A protein surface where a helix runs into an exposed strand poses two chemical problems. The helix offers nonpolar patches for side chains to cover, while the strand offers backbone groups that need precisely aligned hydrogen-bond partners. A nanobody faced both on its target, an ABM domain-containing protein.

Target sequence: MAFAVVAQYQCAPADADTVRDALRKMRELVPSEPANLAYEAHEVVDRPGAFVLYECYTDRAGFEAHKVTDHFAELIRGTVFPLLKERTITMAETL

Starting nanobody: QVQLQESGGGLVQPGSSLRLSCAASGFTSDNNLSAWVRQAPGKGPEWVSSILGEGGETWYATSVKGRFSISRDNPSKTLYLQMNSLRPEDSAVYYCAREDILSPYTSRFYRGQGTQVTVSS

Folding the sequences together gives this model.
């Protein structure tokens, strides 16, 4: 069993380029985390500023470790979150 | 009902200091993440600094590290940015941003109207 995370981010369309660039950098860095199994970022069709992330980790501890990495602090907590209007997260165990 | 009000901006000379304040009201939670973001004309938003609500852990963009200091006063619900050794490239509208946690699964973020900082000789 693995631990899945689906995140939904909404920012203003004017901030979308900055958010996209930060998520592209995350895609390059997250695979280096020992517990990461997948990190996939998507821009929602026809909804400027809307993003969907699918993430998967070996277990919940792997996701907790992800949230304390330097790249999470800089790119997500530091760059993405202050530009969002809303963030929703769904956590699940894989079947 | 949620309000963020920035203040403390102005026109100053290079090398000067300014202290920005952001007063918050109407939030449903006591706060997890607060940040300063700045935007110069014709540019995209640039993250400046963040502070986490409980532990006071702070982060800074490379361009301001060592010169700027973020802090908060939880009783007054006020966020601060101390800006020292100001440079012309620090000129921007400065916005505070604050997370409001609505549930374990949903957060909303708010940004104030901004305060202008102009560093010019």
């Amino acid at each position: 069993m693995a631990f899945a995370v689906v995140a939904q981010y909404q920012c203003a369309p004017a901030d979308a380029d900055t958010v996209r660039d930060a998520l592209r950098k995350m895609r390059e860095l997250v695979p280096s985390e020992p517990a990461n199994l997948a990190y996939e970022a998507h821009e929602v069709v026809d909804r400027p500023g809307a993003f969907v992330l699918y993430e998967c980790y070996t277990d919940r501890a792997g996701f907790e470790a992800h949230k304390v990495t330097d790249h999470f602090a800089e790119l997500i907590r530091g760059t993405v979150f202050p530009l969002l209007k809303e963030r929703t997260i769904t956590m699940a165990e894989t079947l | 009902q949620v309000q963020l009000q920035e203040s403390g901006g102005g026109l100053v000379q290079p090398g000067s200091s300014l202290r920005l304040s952001c007063a918050a009201s109407g939030f449903t939670s006591d706060n997890n993440l607060s940040a300063w973001v700045r935007q110069a004309p014709g540019k995209g938003p640039e993250w400046v600094s963040s502070i986490l609500g409980e532990g006071g852990e702070t982060w800074y963009a490379t361009s301001v590290k060592g010169r700027f200091s973020i802090s908060r006063d939880n009783p007054s619900k006020t966020l601060y940015l101390q800006m020292n050794s100001l440079r012309p490239e620090d000129s921007a509208v400065y916005y505070c941003a604050r997370e409001d946690i609505l549930s374990p699964y949903t957060s909303r973020f708010y940004r104030g109207q901004g305060t202008q900082v102009t560093v010019s000789s």

All structures were computer models, and all effects on binding were predicted from them rather than measured. Residues are numbered sequentially along each chain, not by antibody convention.

In the starting design, binder Tyr105, Ser107 and Phe109, in the CDR3 loop, paired their backbones with target Ile89, Arg87 and Lys85. Binder Leu33, Ala35, Pro45, Trp47, Trp59 and Ala97 covered the target's helical stretch from Arg77 to Leu83. Each mutant was made from the best design so far, called the parent, and compared with it.

Introducing isoleucine in place of Tyr105 and glycine in place of Ser107 sharply lowered the binder's predicted affinity. Both original residues had hydrogen-bonded to the target strand, and the mutant could not be placed reliably. Such backbone bonds need no particular side chain, but flexible glycine may have made their geometry harder to hold.

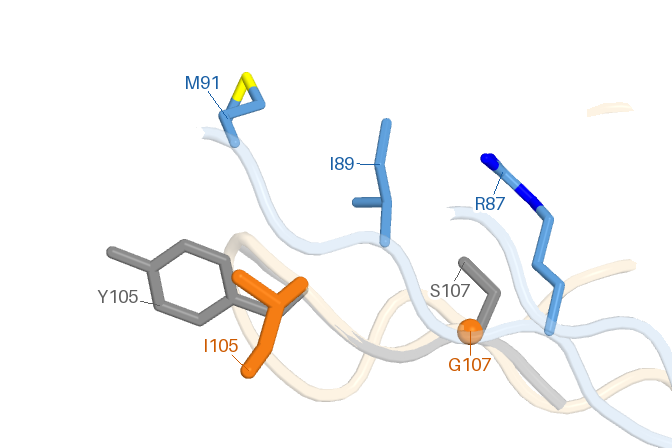
Binder Ile105 and Gly107 near target Arg87, Ile89 and Met91, with old side chains gray, new ones orange and target residues blue. These views use one predicted model apiece and draw its polar contacts as dashes; the text follows the consensus of the predictions, so the two can differ.

In this binder, proline in place of Trp59 and valine in place of Pro104 reduced predicted binding. In CDR2, Trp59 had rested against target Arg77, whereas proline made no lasting contact, although binder Leu52 now reached that arginine. Position 104 only grazed target Ile89 with either residue, so the missing indole was the likelier cause.

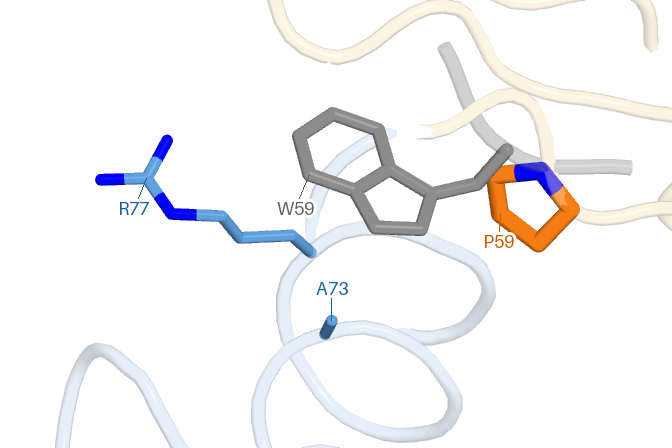
Proline in place of binder Trp59, with target Ala73 and Arg77.

Put simply, asparagine in place of Arg108 and leucine in place of Phe109 made the modelled binder stick far less tightly. Arg108 had formed a salt bridge with target Glu86, and Phe109 had nestled against target Phe81, Leu84 and Lys85. No dependable complex emerged, and losing either the charge or the ring could have been responsible.

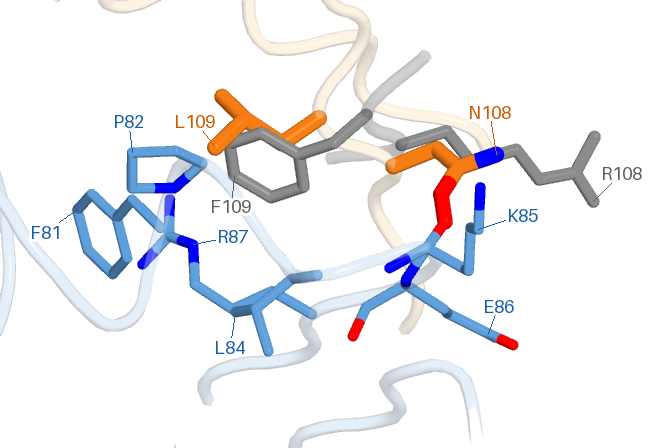
Binder Asn108 and Leu109, with target Phe81, Leu84, Lys85 and Glu86.

In terms of predicted binding, tryptophan in place of Pro104 and glutamine in place of Phe109 made the binder much inferior to the parent. Its position on the target became uncertain. A polar amide was probably a poor partner for target Phe81 and Leu84, though replacing the peripheral proline could also have disturbed CDR3.

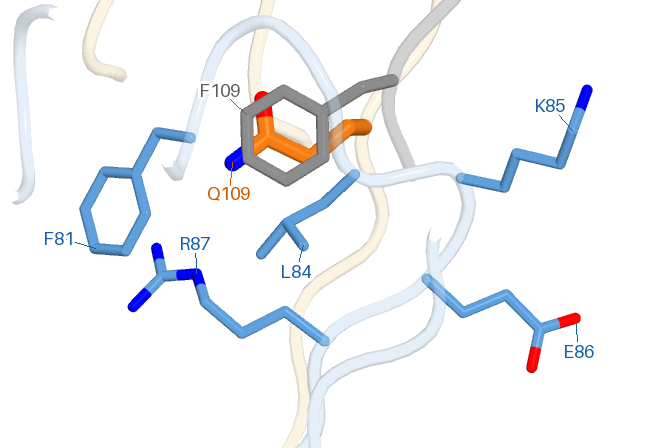
Glutamine in place of binder Phe109, with target Phe81, Leu84 and Lys85.

In models of the complex, the mutant with phenylalanine in place of Ser50 and isoleucine in place of Thr58 bound more favorably than the parent. The small CDR2 serine had only brushed the target, but the ring lay against its Ala73, Arg77 and Gly78. Alanine and glycine leave room on a helix for a flat ring, which plausibly explained the gain, since position 58 made no steady contact before or after. Nearby, binder Trp47 reached target Glu74, binder Leu52 met target Arg77, and binder Trp59 exchanged that arginine for target Asp70. Both swaps were carried forward.

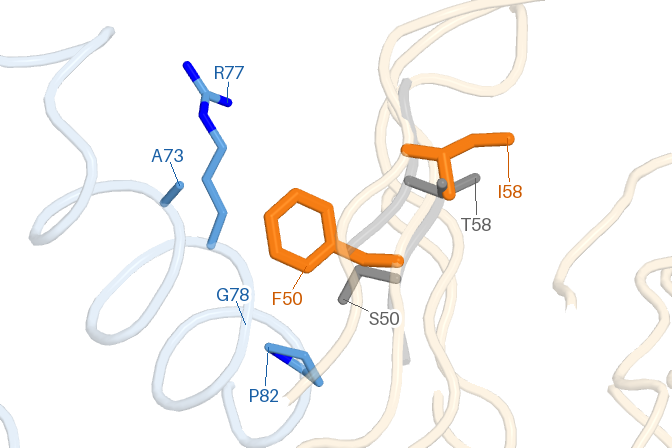
Binder Phe50 and Ile58, with target Ala73, Arg77, Gly78 and Pro82.

Swapping in valine for Leu52 and leucine for Phe109 left a much weaker predicted binder, with no trustworthy placement. Leu52 had touched target Arg77, and Phe109 target Phe81, Leu84 and Arg87. Both replacements were nonpolar but smaller, suggesting that hydrophobicity could not substitute for reach and shape.

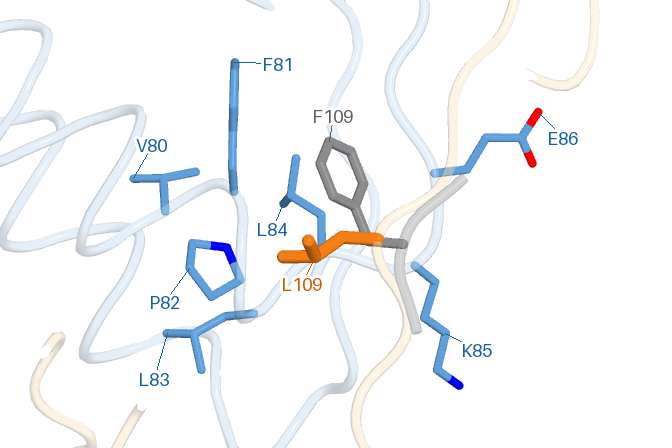
Binder Leu109 overlaid on the parent's pose, with target Val80 through Glu86.

Introducing serine in place of Gly56 and tyrosine in place of Thr106 raised the binder's predicted affinity. Threonine had simply leaned on target Glu86, while the longer tyrosine also hydrogen-bonded to it. Binder Phe109 gained contact with target Lys85 and Glu86 as binder Arg108 withdrew from the latter. Position 56 had no steady partner either way, making tyrosine the likelier contributor. This mutant became the parent.

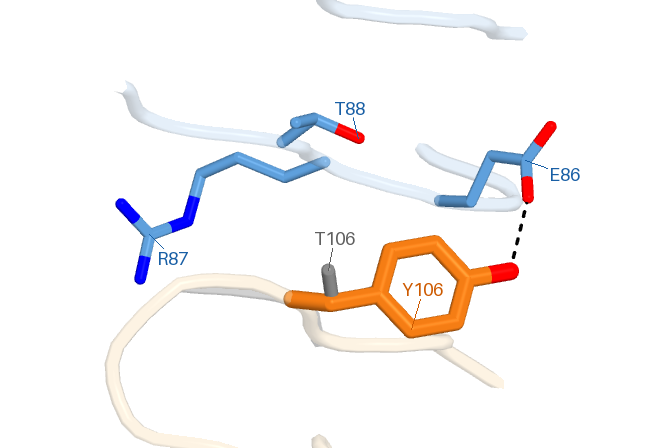
Binder Ser56 and Tyr106, with target Glu86, Arg87 and Thr88.

In this binder, valine in place of Phe50 and phenylalanine in place of Leu52 greatly reduced computed binding. Both original side chains had lain against target Arg77, and no reliable arrangement survived their replacement. A ring at position 52 apparently could not stand in for one at position 50.

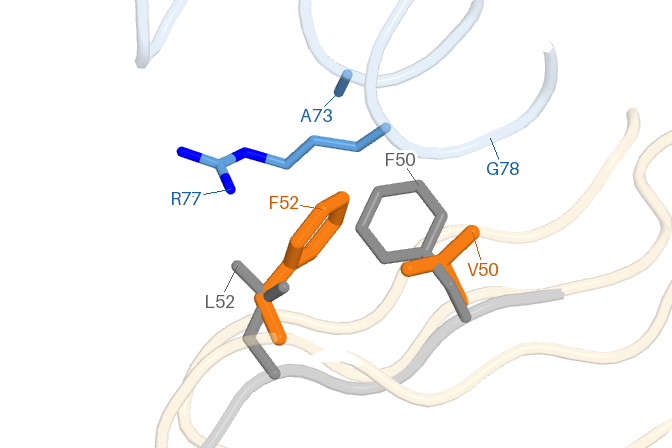
Binder Val50 and Phe52 overlaid on the parent's pose, with target Ala73, Arg77 and Gly78.

Tyrosine in place of both Phe50 and Arg108 made the modelled binder stick much less tightly, and its placement was unresolved. Arg108 by now only skimmed the target, whereas Phe50 sat closely against the helix. An added hydroxyl there may have lacked room or a partner, although the swaps were not tested separately.

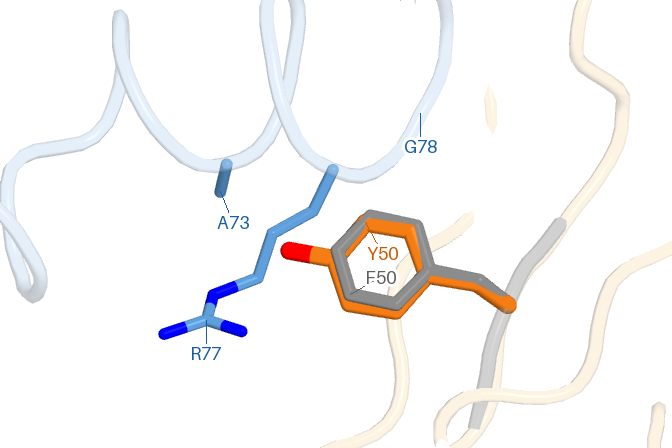
Binder Tyr50 overlaid on the parent's pose, with target Ala73, Arg77 and Gly78.

In terms of expected binding, tyrosine in place of Trp59 and leucine in place of Tyr105 made the binder far inferior to the parent. Position 59 left target Asp70 and Ala73 for Ala61. Position 105 lost its backbone bond to target Ile89 and its packing against Ile89 and Met91, merely grazing Arg87. Such different partners suggested that the binder had slipped.

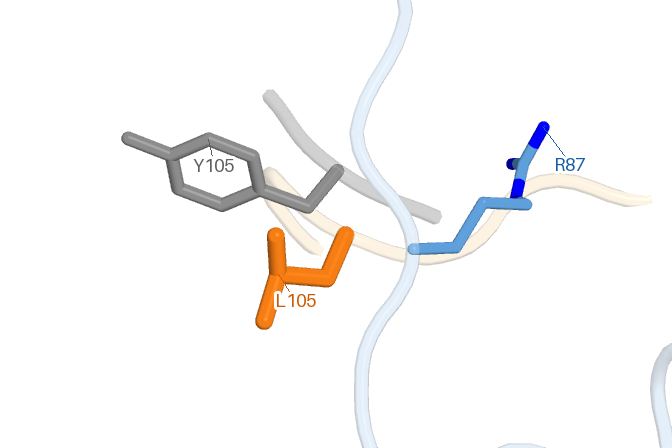
Binder Leu105 near target Arg87, with the parent overlaid on the mutant's pose.

In the modelled complex, the mutant with glutamine in place of Phe50 and glutamate in place of Phe109 bound far less favorably than the parent. The rings that had covered target Gly78 and Phe81 were both gone, and no convincing pose remained. Their replacements would presumably have been costly to strip of water.

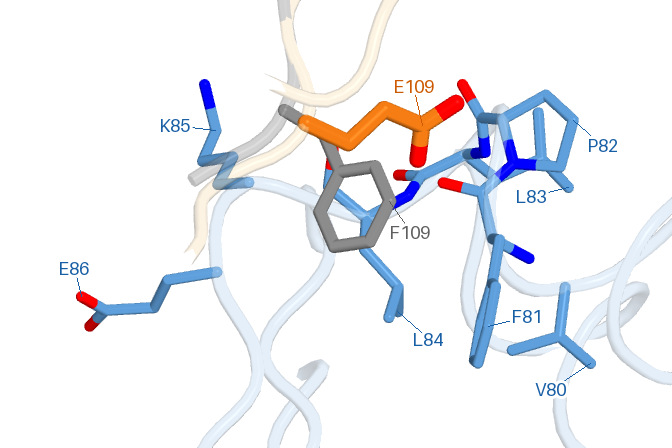
Binder Glu109 overlaid on the parent's pose, with target Val80 through Glu86.

Swapping in asparagine for Phe50 and threonine for Tyr106 was predicted to leave a far weaker binder. Asparagine hydrogen-bonded to the backbone of target Arg77 but lost the ring's packing, while threonine still touched target Glu86 without bonding to it. Binder Arg108 regained its salt bridge to that glutamate, yet the new polar contacts evidently did not repay the losses.

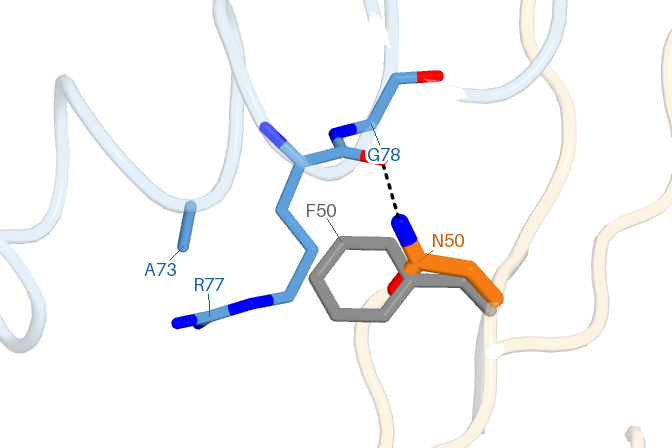
Asparagine in place of binder Phe50, with target Ala73, Arg77 and Gly78.

Introducing glutamate in place of Ser107 and tyrosine in place of Phe109 lowered the binder's computed affinity. The strand pairing slid, with position 107 moving from target Arg87 to Ile89 and position 109 from target Lys85 to Arg87. The ring left target Phe81, and binder Ala35 and Val37 left target Pro82. Binder Trp47 took up both, but the shifted register seemed a poorer fit.

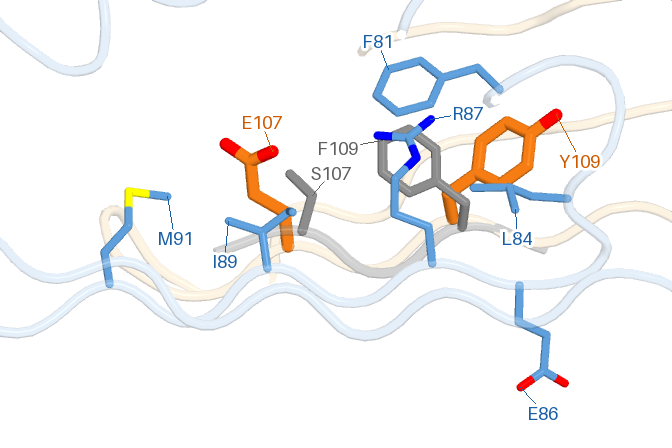
Binder Glu107 and Tyr109 near target Leu84, Arg87, Ile89 and Met91, with the parent overlaid on the mutant's pose.

In this binder, alanine in place of Leu52 and serine in place of Phe109 severely reduced predicted binding. No credible complex was obtained. These short side chains probably could not reach target Arg77 or fill the space beside target Phe81 and Leu84 as the originals had.

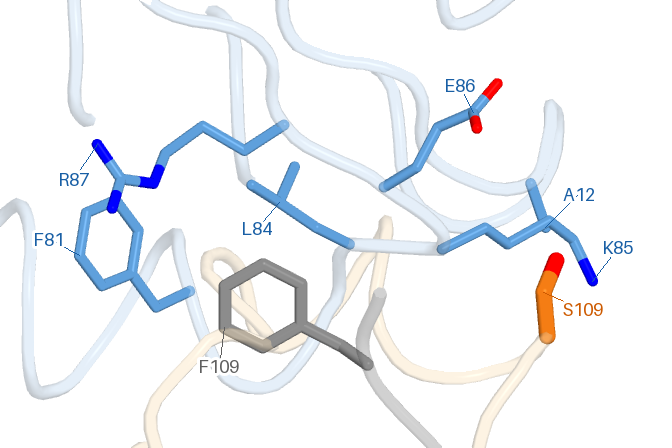
Serine in place of binder Phe109, with target Phe81, Leu84 and Lys85.

Put simply, glutamate in place of Asp100 and arginine in place of Ile101 made the modelled binder stick more tightly. Neither original CDR3 residue had steadily touched the target, nor did Glu100, and Arg101 approached target Arg87, a pairing that would ordinarily repel. The contacts did not explain the gain. Both swaps passed into the parent.

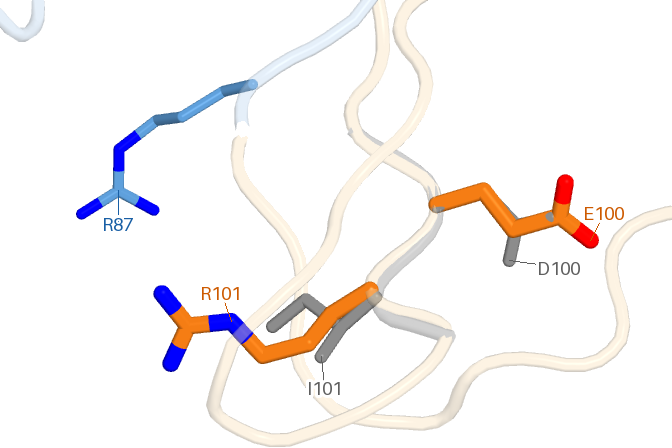
Binder Glu100 and Arg101, with target Arg87.

In terms of predicted binding, serine in place of Phe50 and glutamate in place of Tyr106 left the binder far behind the parent. Serine scarcely reached the helix that the ring had covered. Glutamate touched target Thr88, but set a negative charge beside target Glu86, where tyrosine had offered a hydrogen bond. Lost packing and repulsion probably both mattered.

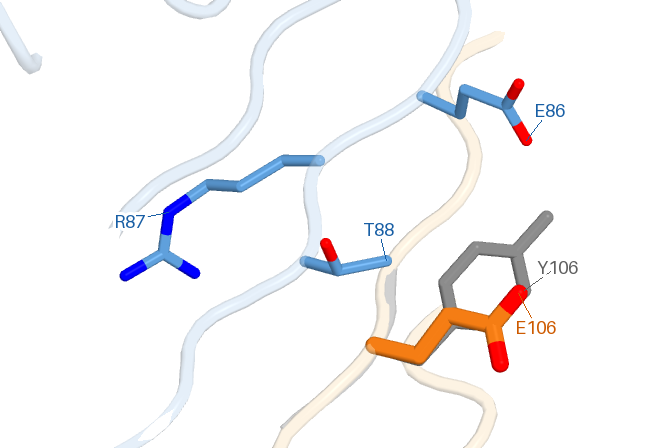
Glutamate in place of binder Tyr106, with target Glu86, Arg87 and Thr88.

In the computed complex, the mutant with serine in place of Phe50 and asparagine in place of Glu57 bound much less favorably than the parent. Serine again made only glancing contact, binder Leu52 lost target Arg77, and binder Trp59 returned to it from target Asp70. Because position 57 had no steady contact and binder Ile58 was retained, this strengthened the inference that the ring mattered.

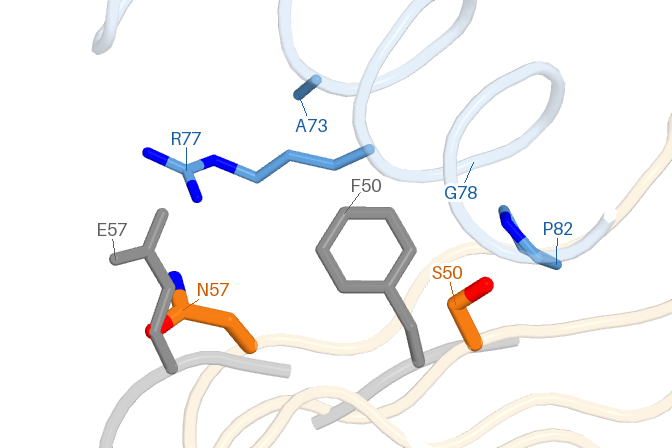
Binder Ser50 and Asn57, with target Ala73, Arg77, Gly78 and Pro82.

Swapping in aspartate for both Trp59 and Phe109 gave a much weaker predicted binder that could not be positioned with confidence. Trp59 had lain against target Asp70 and Ala73, and Phe109 among target Phe81, Leu84 and Glu86. Small carboxylates would likely have sacrificed that packing while facing acidic neighbors.

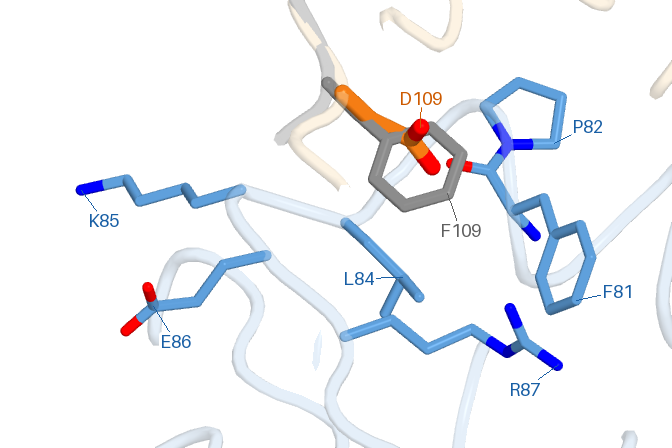
Aspartate in place of binder Phe109, with target Phe81, Leu84 and Glu86.

The best design overall carried Phe50, Ser56, Ile58, Glu100, Arg101 and Tyr106. It was predicted to bind far better than the starting nanobody, through a confidently modelled interface.

Final nanobody: QVQLQESGGGLVQPGSSLRLSCAASGFTSDNNLSAWVRQAPGKGPEWVSFILGEGSEIWYATSVKGRFSISRDNPSKTLYLQMNSLRPEDSAVYYCAREERLSPYYSRFYRGQGTQVTVSS

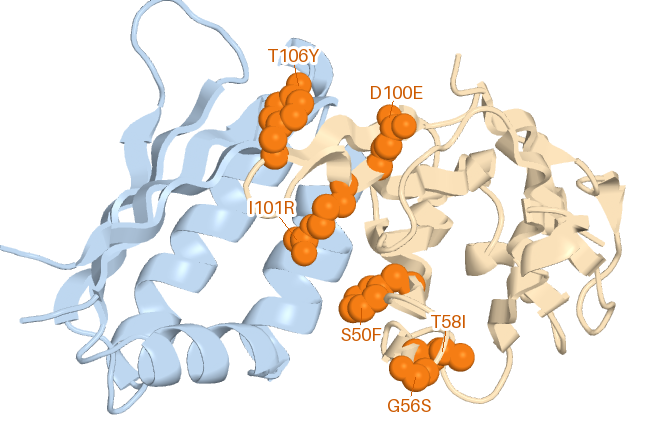
The final complex, with the target pale blue, the binder pale orange and side chains that differ from the start as orange spheres.

On the target's helical surface, the predictions favored broad nonpolar cover: binder Phe50 over target Ala73, Arg77 and Gly78, flanked by binder Trp47, Leu52 and Trp59, with smaller nonpolar residues around target Pro82 and Leu83. Along the strand, they favored backbone pairing through binder Tyr105, Ser107 and Phe109 in the original register, with the phenylalanine against target Phe81 and Leu84 and binder Tyr106 hydrogen-bonded to target Glu86. The salt bridge from binder Arg111 to target Asp15 was also present in the best design, whereas that from binder Arg108 was not.

The predictions disfavored shrinking these packing residues, placing acids beside target Asp70 or Glu86, and disturbing the paired strand. Although swaps always came in pairs, every mutant that gave up binder Phe50 or Phe109 fared worse, even with tyrosine as the replacement, so a plain, nonpolar aromatic ring was the favored side chain at both positions.